The target is a helix-turn-helix protein from the Terrabacteria group, possibly one domain of a longer chain.

Target sequence: MLFGDYIRELRKARELTQDQLSNLTGIKKPYISRLENNHDNPPSEELLIRLAEALEVETYELILKAGKVPEDFKNLIIYDPEVYTFLVKKIKQSK

Starting nanobody (VHH), numbered sequentially along the chain: DVQLVESGGGLVQPGGSLRLSCAASESLANIYNLAWYRQGPGEQRELVAVINRGGNTAYADSVKGRFTISRDNAKNMVYLLMSNLRPEDTAVYYCNRLRRGPWGQGTQVTVSS

In silico complex, binder last:
């Protein structure tokens, strides 16, 4: 399932129109339409946070589904060497 | 889970006004979206209005300009002010999170000439 399809299905599950989602998030309706049709690059983290709140899904999970890494995760990698080491170990194990 | 208890329903003439209340069992400050739904006889429950934590609102087309949702986090209350009521607004009204919590008993609104 493409990211835009996932957003569309979440919106429908919440019984929201694109206009209603636009009003709740402050995201322009034409942008929401392009997003749901997989036309553009994934939204910024700021917009993903607004979408996650309006659609009532886990924020980090939505950011990751968009193919992005949350800023909080980047900070952990930068400042916690154990996190870095764990990720490198997992990458080696996948090969 | 937060418990939400609806009240304020009643019998009202067409063109009249009514304010519904929804009392929460815990603080609303951490609940992003609060909504009113309604269900007429033999009908599916439908979204009427939603308000997010920042105060942004959205409405069903059938109620735009007539209904106003609001929230008072200090009192743990959600309100629906209904104006210019029509017979088709007759329904049991429920408040909830965007389809995530258990439904309450609802409050009946009857608009009758």
């Amino acid at each position: 399932m493409l990211f835009g399809d996932y957003i569309r299905e979440l919106r429908k599950a919440r019984e929201l129109t694109q206009d209603q989602l636009s009003n709740l998030t402050g995201i322009k309706k034409p942008y929401i339409s392009r997003l749901e049709n997989n036309h553009d690059n994934p939204p910024s983290e700021e917009l993903l946070i607004r979408l996650a709140e309006a659609l009532e899904v886990e924020t980090y999970e939505l950011i990751l589904k968009a193919g992005k890494v949350p800023e909080d995760f980047k900070n952990l990698i930068i400042y916690d060497p154990e996190v870095y080491t764990f990720l490198v170990k997992k990458i080696k194990q996948s090969k | 889970d937060v418990q939400l208890v609806e009240s304020g329903g009643g019998l009202v003439q067409p063109g009249g006004s009514l304010r519904l209340s929804c009392a929460a069992s815990e603080s609303l400050a951490n609940i992003y979206n609060l909504a009113w739904y309604r269900q007429g006889p033999g009908e599916q429950r439908e979204l009427v209005a939603v308000i997010n934590r920042g105060g942004n609102t959205a409405y069903a087309d059938s109620v735009k300009g007539r209904f106003t949702i609001s929230r008072d986090n200090a009192k743990n209350m959600v309100y629906l002010l209904m104006s210019n009521l029509r017979p088709e607004d007759t329904a049991v009204y429920y408040c909830n999170r965007l389809r995530r919590g258990p439904w309450g008993q609802g409050t009946q609104v009857t608009v009758s000439s």

All structures and binding effects described here come from computation, and none has been measured.

Problem. How does the nanobody respond to Leu34Met + Gly55Leu + Arg99Ala? Leu34 in CDR1 and Gly55 in CDR2 make no lasting contact with the target, while Arg99 in CDR3 rests against the target's Arg14.

Solution. The combination is predicted to be neutral, and the starting design is kept. Met34 and Leu55 also stay clear of the target, and Ala99 lies against the target's Glu56. The long side chain at 99 seems dispensable, although the edits could mask one another.

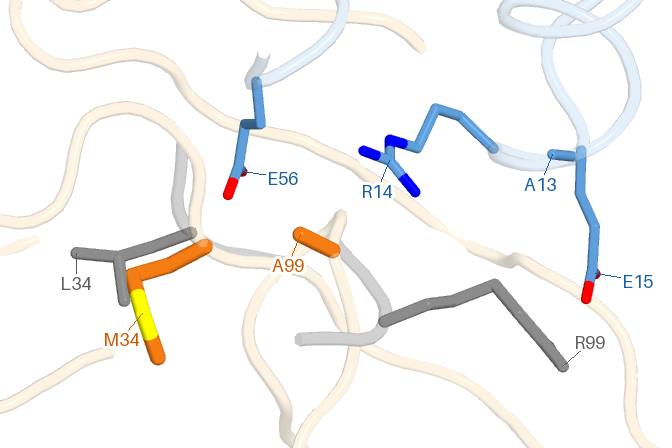
Arg99Ala and Leu34Met are shown with the target's Ala13, Arg14, Glu15 and Glu56, with old side chains in gray, new ones in orange and target residues in blue. Only one of the repeated predictions is pictured each time, with dashes for its possible hydrogen bonds; only those that persist from model to model count as bonds in the text.

Problem. Leu98 in CDR3 also leans on the target's Arg14. What does Leu98Ser do?

Solution. This mutant scores far below the starting design, and no reliable binding pose emerges. An arginine has a greasy stem beneath its charged tip, which leucine can cover. Serine is probably too small and polar to do the same.

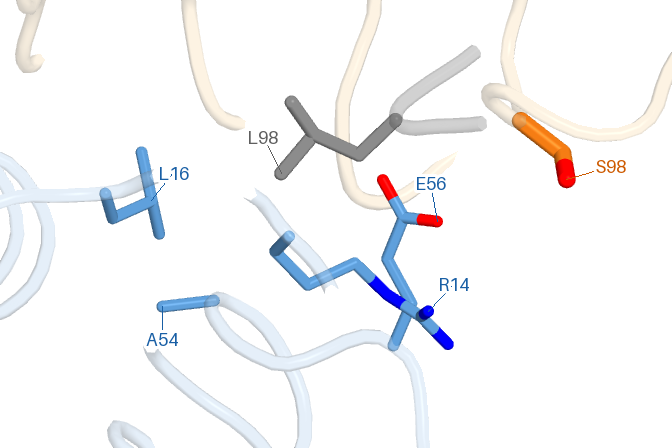
Leu98Ser is shown with the target's Arg14, Leu16, Ala54 and Glu56.

Problem. Ala58 in CDR2 sits against Gln20 and Leu24 on a target helix. What is the effect of Ala58Val?

Solution. The edit is predicted to be damaging, and the model cannot place the nanobody with confidence. Valine adds two methyl groups close to the backbone, and the likely explanation is that this snug spot has no room for them.

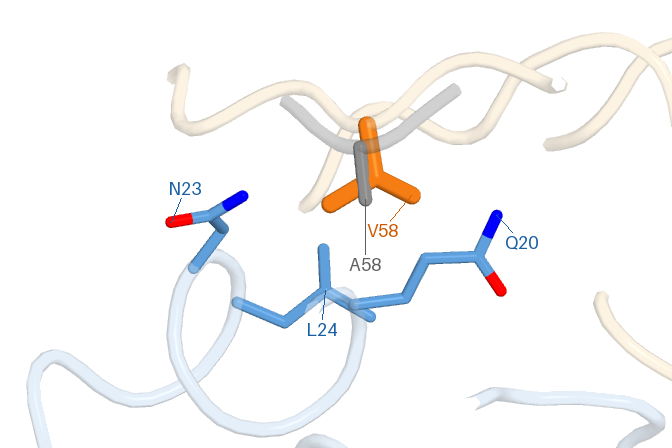
Ala58Val appears beside the target's Gln20, Asn23 and Leu24.

Problem. The nanobody's Arg53, in CDR2, only grazes the target's Glu53. How does Arg53Asn fare?

Solution. It scores below the starting design, with no dependable pose. Asparagine is shorter and uncharged, so it may forfeit an attraction to the glutamate that acts even without close contact.

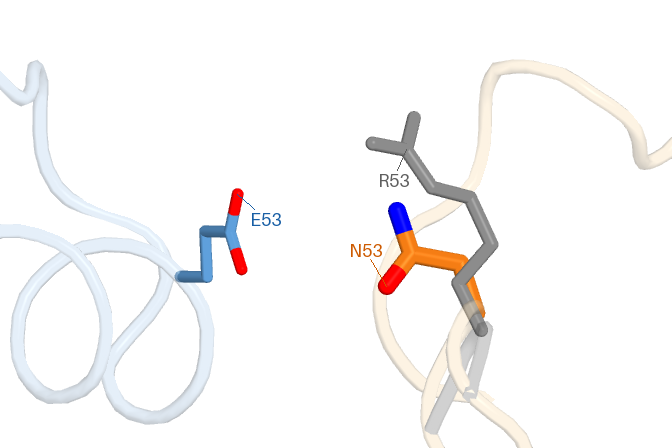
Arg53Asn is drawn with the target's Glu53.

Problem. Asn33 in CDR1 hydrogen-bonds to the target's Glu56 and to the backbone of its Glu53 and Ala54. Asn52 in CDR2 bonds to the backbone of the target's Leu24, and Leu98 lies against the target's Arg14. What follows from Asn33His + Asn52Met + Leu98Glu?

Solution. The set is predicted to be strongly deleterious, leaving the docking uncertain. Two small hydrogen-bonding amides are replaced and a hydrophobic residue becomes charged. Any of these could hurt, and their shares cannot be separated.

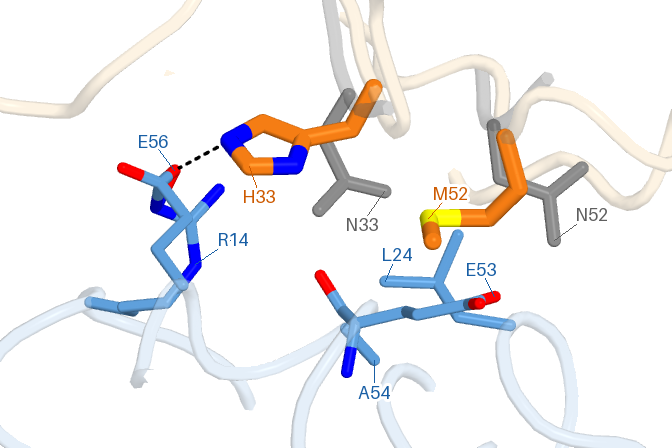
Asn33His and Asn52Met are shown among the target's Arg14, Leu24, Glu53, Ala54 and Glu56.

Problem. What happens with Asn33Trp alone, at the residue that bonds to the target's Glu53, Ala54 and Glu56?

Solution. The mutant falls far below the starting design in score and yields no convincing complex. Asparagine's compact amide can both donate and accept hydrogen bonds where the target's helix runs into a loop. A bulky indole probably cannot fit there or reproduce that network.

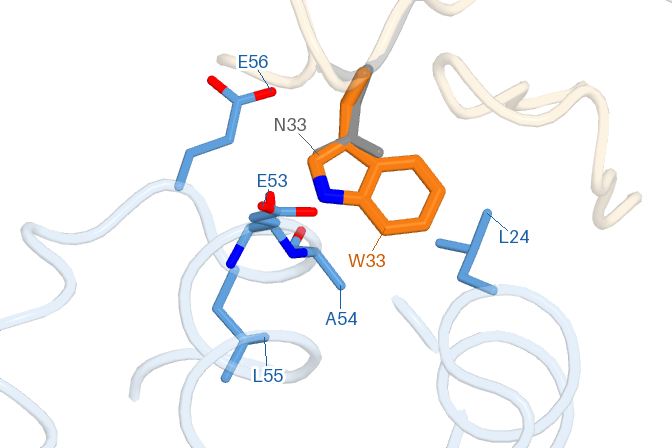
Asn33Trp is laid onto the earlier design's pose, with the target's Leu24, Glu53, Ala54, Leu55 and Glu56.

Problem. Consider Arg99Ser, which replaces a CDR3 side chain resting on the target's Arg14. How does it compare with the starting design?

Solution. The edit is predicted to be tolerated, with no real gain, and is not carried forward. Ser99 lies against the target's Glu56 and hydrogen-bonds to it through both side chain and backbone. These contacts may simply offset the lost packing, and as with alanine, the position appears permissive.

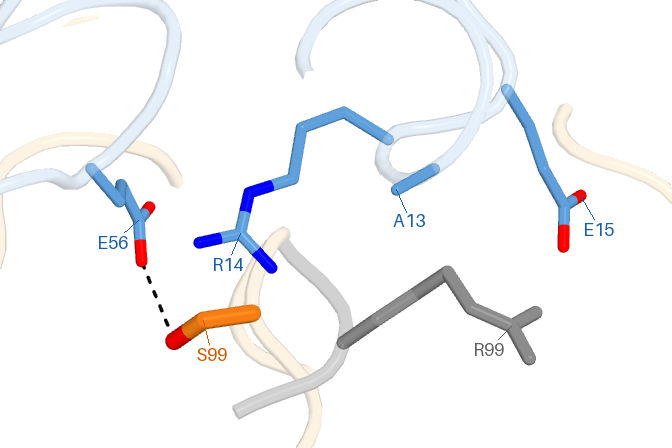
Arg99Ser is shown near the target's Ala13, Arg14, Glu15 and Glu56.

Problem. The nanobody's Asn56, in CDR2, touches the target's Leu24 and hydrogen-bonds to its backbone. Tyr59 bonds through its own backbone to the target's Gln20, and Leu98 meets the target's Arg14. What comes of Asn56Thr + Tyr59Leu + Leu98Arg?

Solution. Together they are predicted to be severely damaging, and no trustworthy pose is found. Arginine at 98 would put a positive charge against the target's Arg14, which makes it a plausible culprit, but the other two edits may contribute.

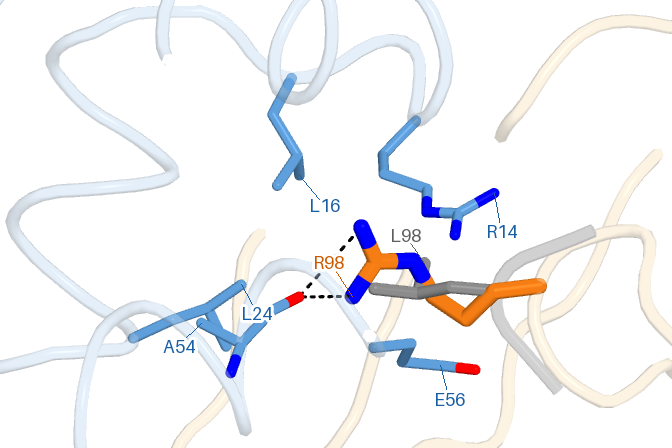
Leu98Arg is drawn with the target's Arg14, Leu16, Leu24, Ala54 and Glu56.

Problem. Asn56Asp keeps the shape of the nanobody residue that touches and bonds to the target's Leu24. What is its effect?

Solution. It scores far below the starting design, and its placement is unresolved. Aspartate would bring a negative charge up to a hydrophobic side chain and a backbone carbonyl. Shedding water from a carboxylate in such surroundings is probably costly.

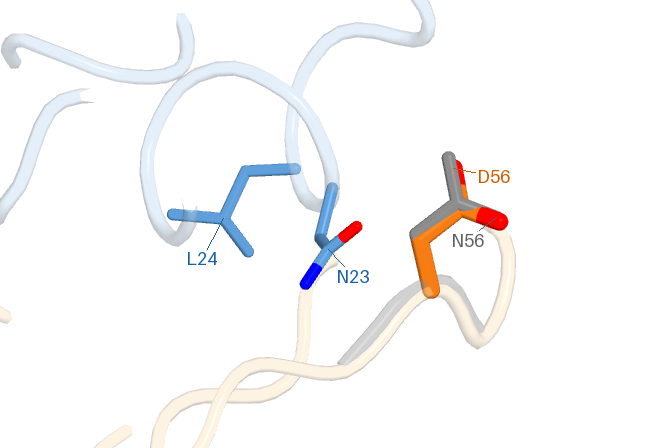
Asn56Asp is overlaid on the earlier design's pose, beside the target's Asn23 and Leu24.

Problem. Tyr32 in CDR1 lies against the target's Glu53. What does Tyr32Arg bring?

Solution. The edit is predicted to be beneficial, and this mutant becomes the best design so far. Arg32 forms a salt bridge with the target's Glu53, packs against both Glu53 and Glu56, and hydrogen-bonds to the backbone of the target's Ala52 and Val57. A long, positive side chain with several hydrogen-bond donors appears well matched to this acidic helix end and its exposed carbonyls.

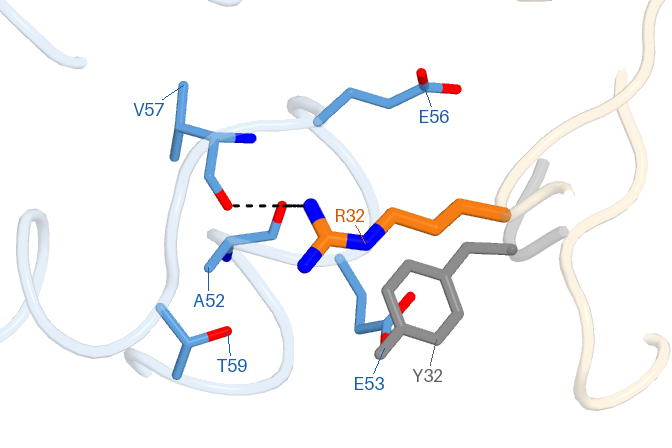
Tyr32Arg is shown with the target's Ala52, Glu53, Glu56, Val57 and Thr59.

Problem. In the design carrying Arg32, Asn56 still touches and bonds to the target's Leu24, and Leu98 contacts the target's Arg14 and Leu16. Arg99 lies against the target's Glu56 and the like-charged Arg14. How does Asn56Pro + Leu98Ile + Arg99Lys perform?

Solution. The mutant scores above the best design so far, and all three edits are carried forward. Pro56 keeps the contact with Leu24 without the hydrogen bond, Ile98 packs against the target's Arg14 and Glu56, and Lys99 keeps the contacts that arginine had.

Elsewhere, the nanobody's Asn52 trades its bond to Leu24 for one to the target's Glu53, Asn33 gains a backbone bond to Glu56, and framework Asp61 comes near the target's like-charged Asp19. A slightly reseated interface may explain the gain, but no single edit can be credited. Proline's fit does suggest that aspartate's trouble at 56 is its charge more than a missing bond.

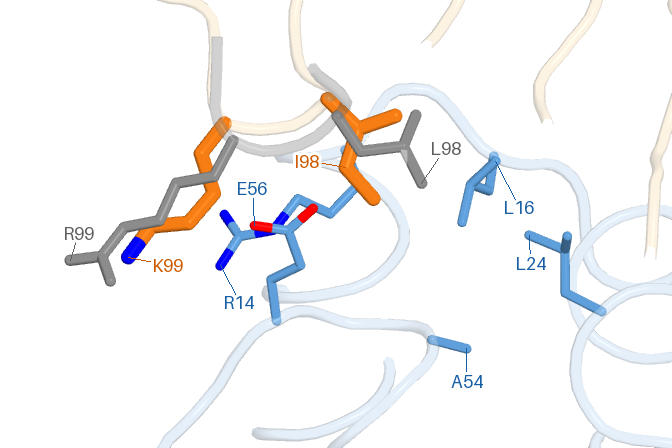
Leu98Ile and Arg99Lys appear with the target's Arg14, Leu16, Leu24, Ala54 and Glu56.

Problem. Asn33 now bonds to the target's Glu53, Ala54 and Glu56, Arg97 in CDR3 has no consistent partner, and Ile98 meets the target's Arg14 and Glu56. What results from Asn33Ser + Arg97Ile + Ile98Leu?

Solution. The combination is predicted to be strongly deleterious. Ser33 retains only the backbone bond to Glu56, Ile97 makes no lasting contact, and Leu98 returns to the target's Arg14 and Leu16. The nanobody's Asn52 loses its bond to Glu53, while its Arg100 comes to rest on the target's Glu15 and its Asp61 leaves the target's Asp19. The thinned network at 33 is the likeliest cause, though this mutant does not isolate it.

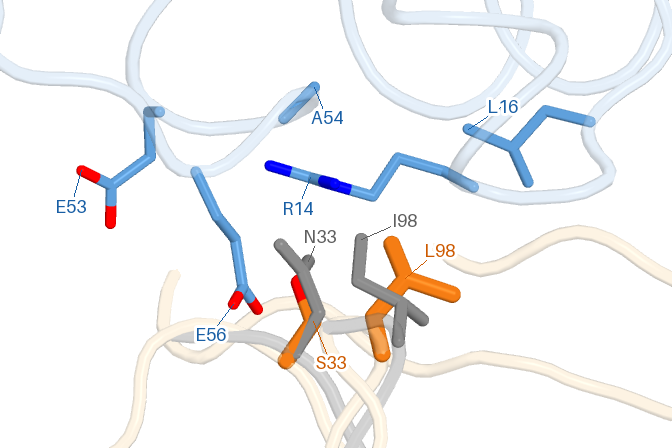
Ile98Leu and Asn33Ser are shown with the target's Arg14, Leu16, Glu53, Ala54 and Glu56.

Problem. Lys99 sits against the target's Arg14 and Glu56. What does restoring the original residue with Lys99Arg do?

Solution. The two designs score about level, so lysine stays. Arg99 keeps the same neighbours and adds a hydrogen bond to the backbone of Glu56, to no evident benefit. This suggests that the earlier three-edit gain owes more to Pro56, Ile98 or both than to Lys99.

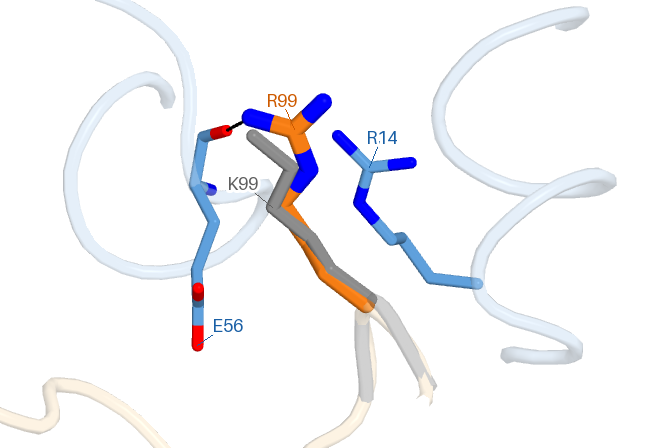
Lys99Arg is drawn between the target's Arg14 and Glu56.

Problem. The nanobody's Asn52 touches and hydrogen-bonds to the target's Glu53. How does Asn52Thr fare?

Solution. The edit is predicted to be damaging. Thr52 rests on the target's Leu24 instead, and Arg32 loses its salt bridge to Glu53, while the like-charge pairing of Asp61 with the target's Asp19 also disappears. Threonine is probably too short to reach the glutamate, and the asparagine may help hold it in place for Arg32.

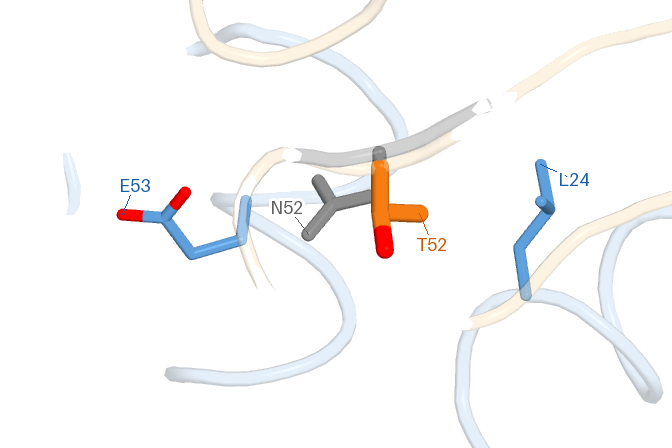
Asn52Thr is shown with the target's Leu24 and Glu53.

Problem. In the best design so far, the nanobody's Arg53 forms a salt bridge with the target's Glu53. What is the effect of Arg53Lys?

Solution. The mutant scores below that design, and Lys53 makes only glancing contact with the glutamate. Since both asparagine and lysine lose ground here, charge alone seems insufficient. Arginine's reach and broad guanidinium group probably matter too.

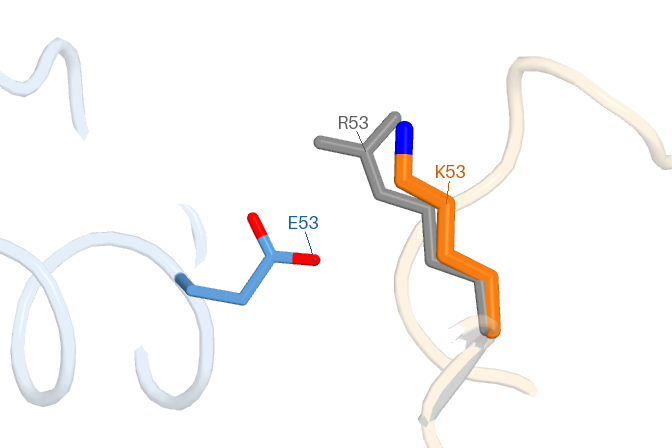
Arg53Lys appears next to the target's Glu53.

Problem. What does Asn52Trp do at the CDR2 position that bonds to the target's Glu53?

Solution. It is predicted to be heavily damaging, with no credible pose. The large ring probably crowds the space between the target's Leu24 and Glu53, as well as removing the amide that bonds to the glutamate.

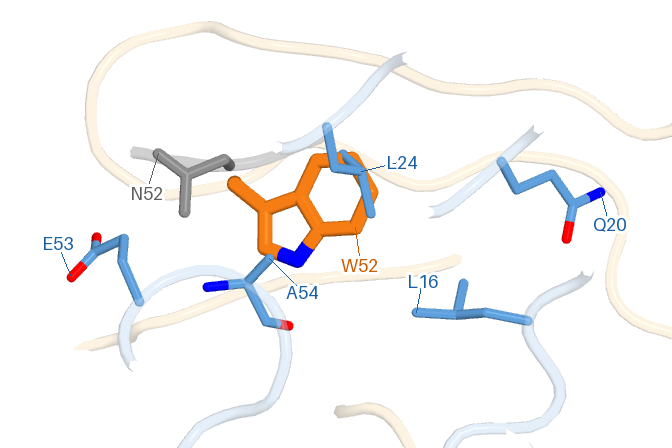
Asn52Trp is placed on the earlier design's pose, with the target's Leu16, Gln20, Leu24, Glu53 and Ala54.

Problem. Arg100 in CDR3 forms a salt bridge with Glu15 in a target loop. How does Arg100Lys compare?

Solution. The edit is predicted to be advantageous and is kept. Lys100 makes the same salt bridge, so the contacts do not explain the improvement.

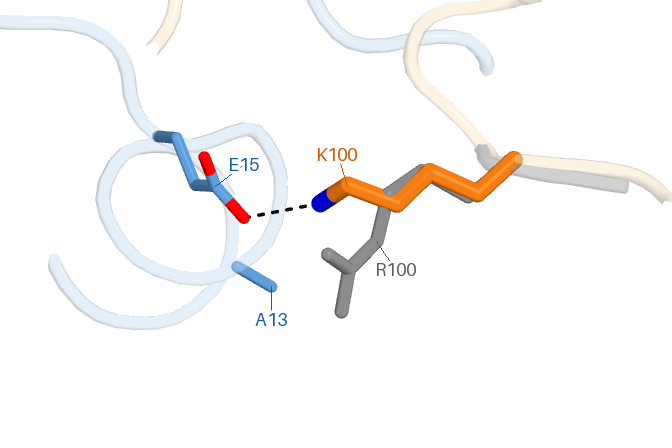
Arg100Lys is shown with the target's Ala13 and Glu15.

The best design overall carries Tyr32Arg + Asn56Pro + Leu98Ile + Arg99Lys + Arg100Lys. It scores far above the starting nanobody, and its interface is predicted with confidence.

Final sequence: DVQLVESGGGLVQPGGSLRLSCAASESLANIRNLAWYRQGPGEQRELVAVINRGGPTAYADSVKGRFTISRDNAKNMVYLLMSNLRPEDTAVYYCNRIKKGPWGQGTQVTVSS

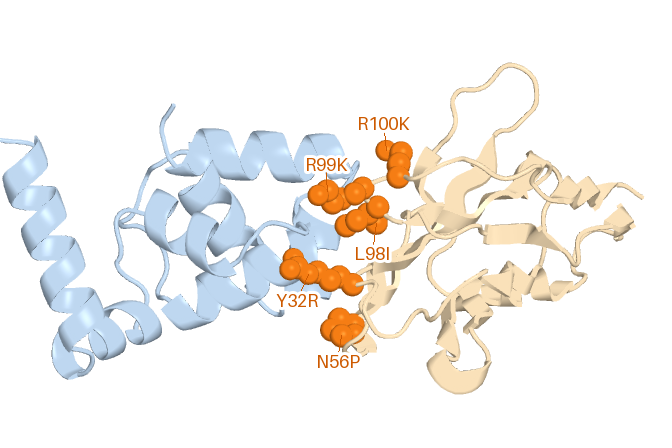
The whole final complex is shown with the target in pale blue, the nanobody in pale orange and the side chains that differ from the start as orange spheres.

Against this target, the predictions favor a binder that surrounds the acidic patch at Glu53 and Glu56 with positive charges and hydrogen bonds. On the nanobody, that means arginines at 32 and 53 and compact asparagines at 33 and 52. In the final model, Arg97 also pairs with the target's Glu56, Lys100 with its Glu15 and framework Lys64 with its Asp19. Arginine and lysine are not interchangeable, since the models prefer the former at 53 and the latter at 100.

Around the target's Leu24 and Gln20, the predictions favor modest nonpolar side chains, namely the nanobody's Val50, Pro56 and Ala58, alongside the backbone bond from Tyr59. Against the target's Arg14 they favor an aliphatic residue at 98, isoleucine in the best design, while position 99 accepts both small and basic residues.

The predictions argue against tryptophan at nanobody positions 33 and 52, threonine at 52, asparagine or lysine at 53, aspartate at 56, valine at 58 and serine at 98. Charged residues at 98 also look unpromising, although they appear only in combination with other edits.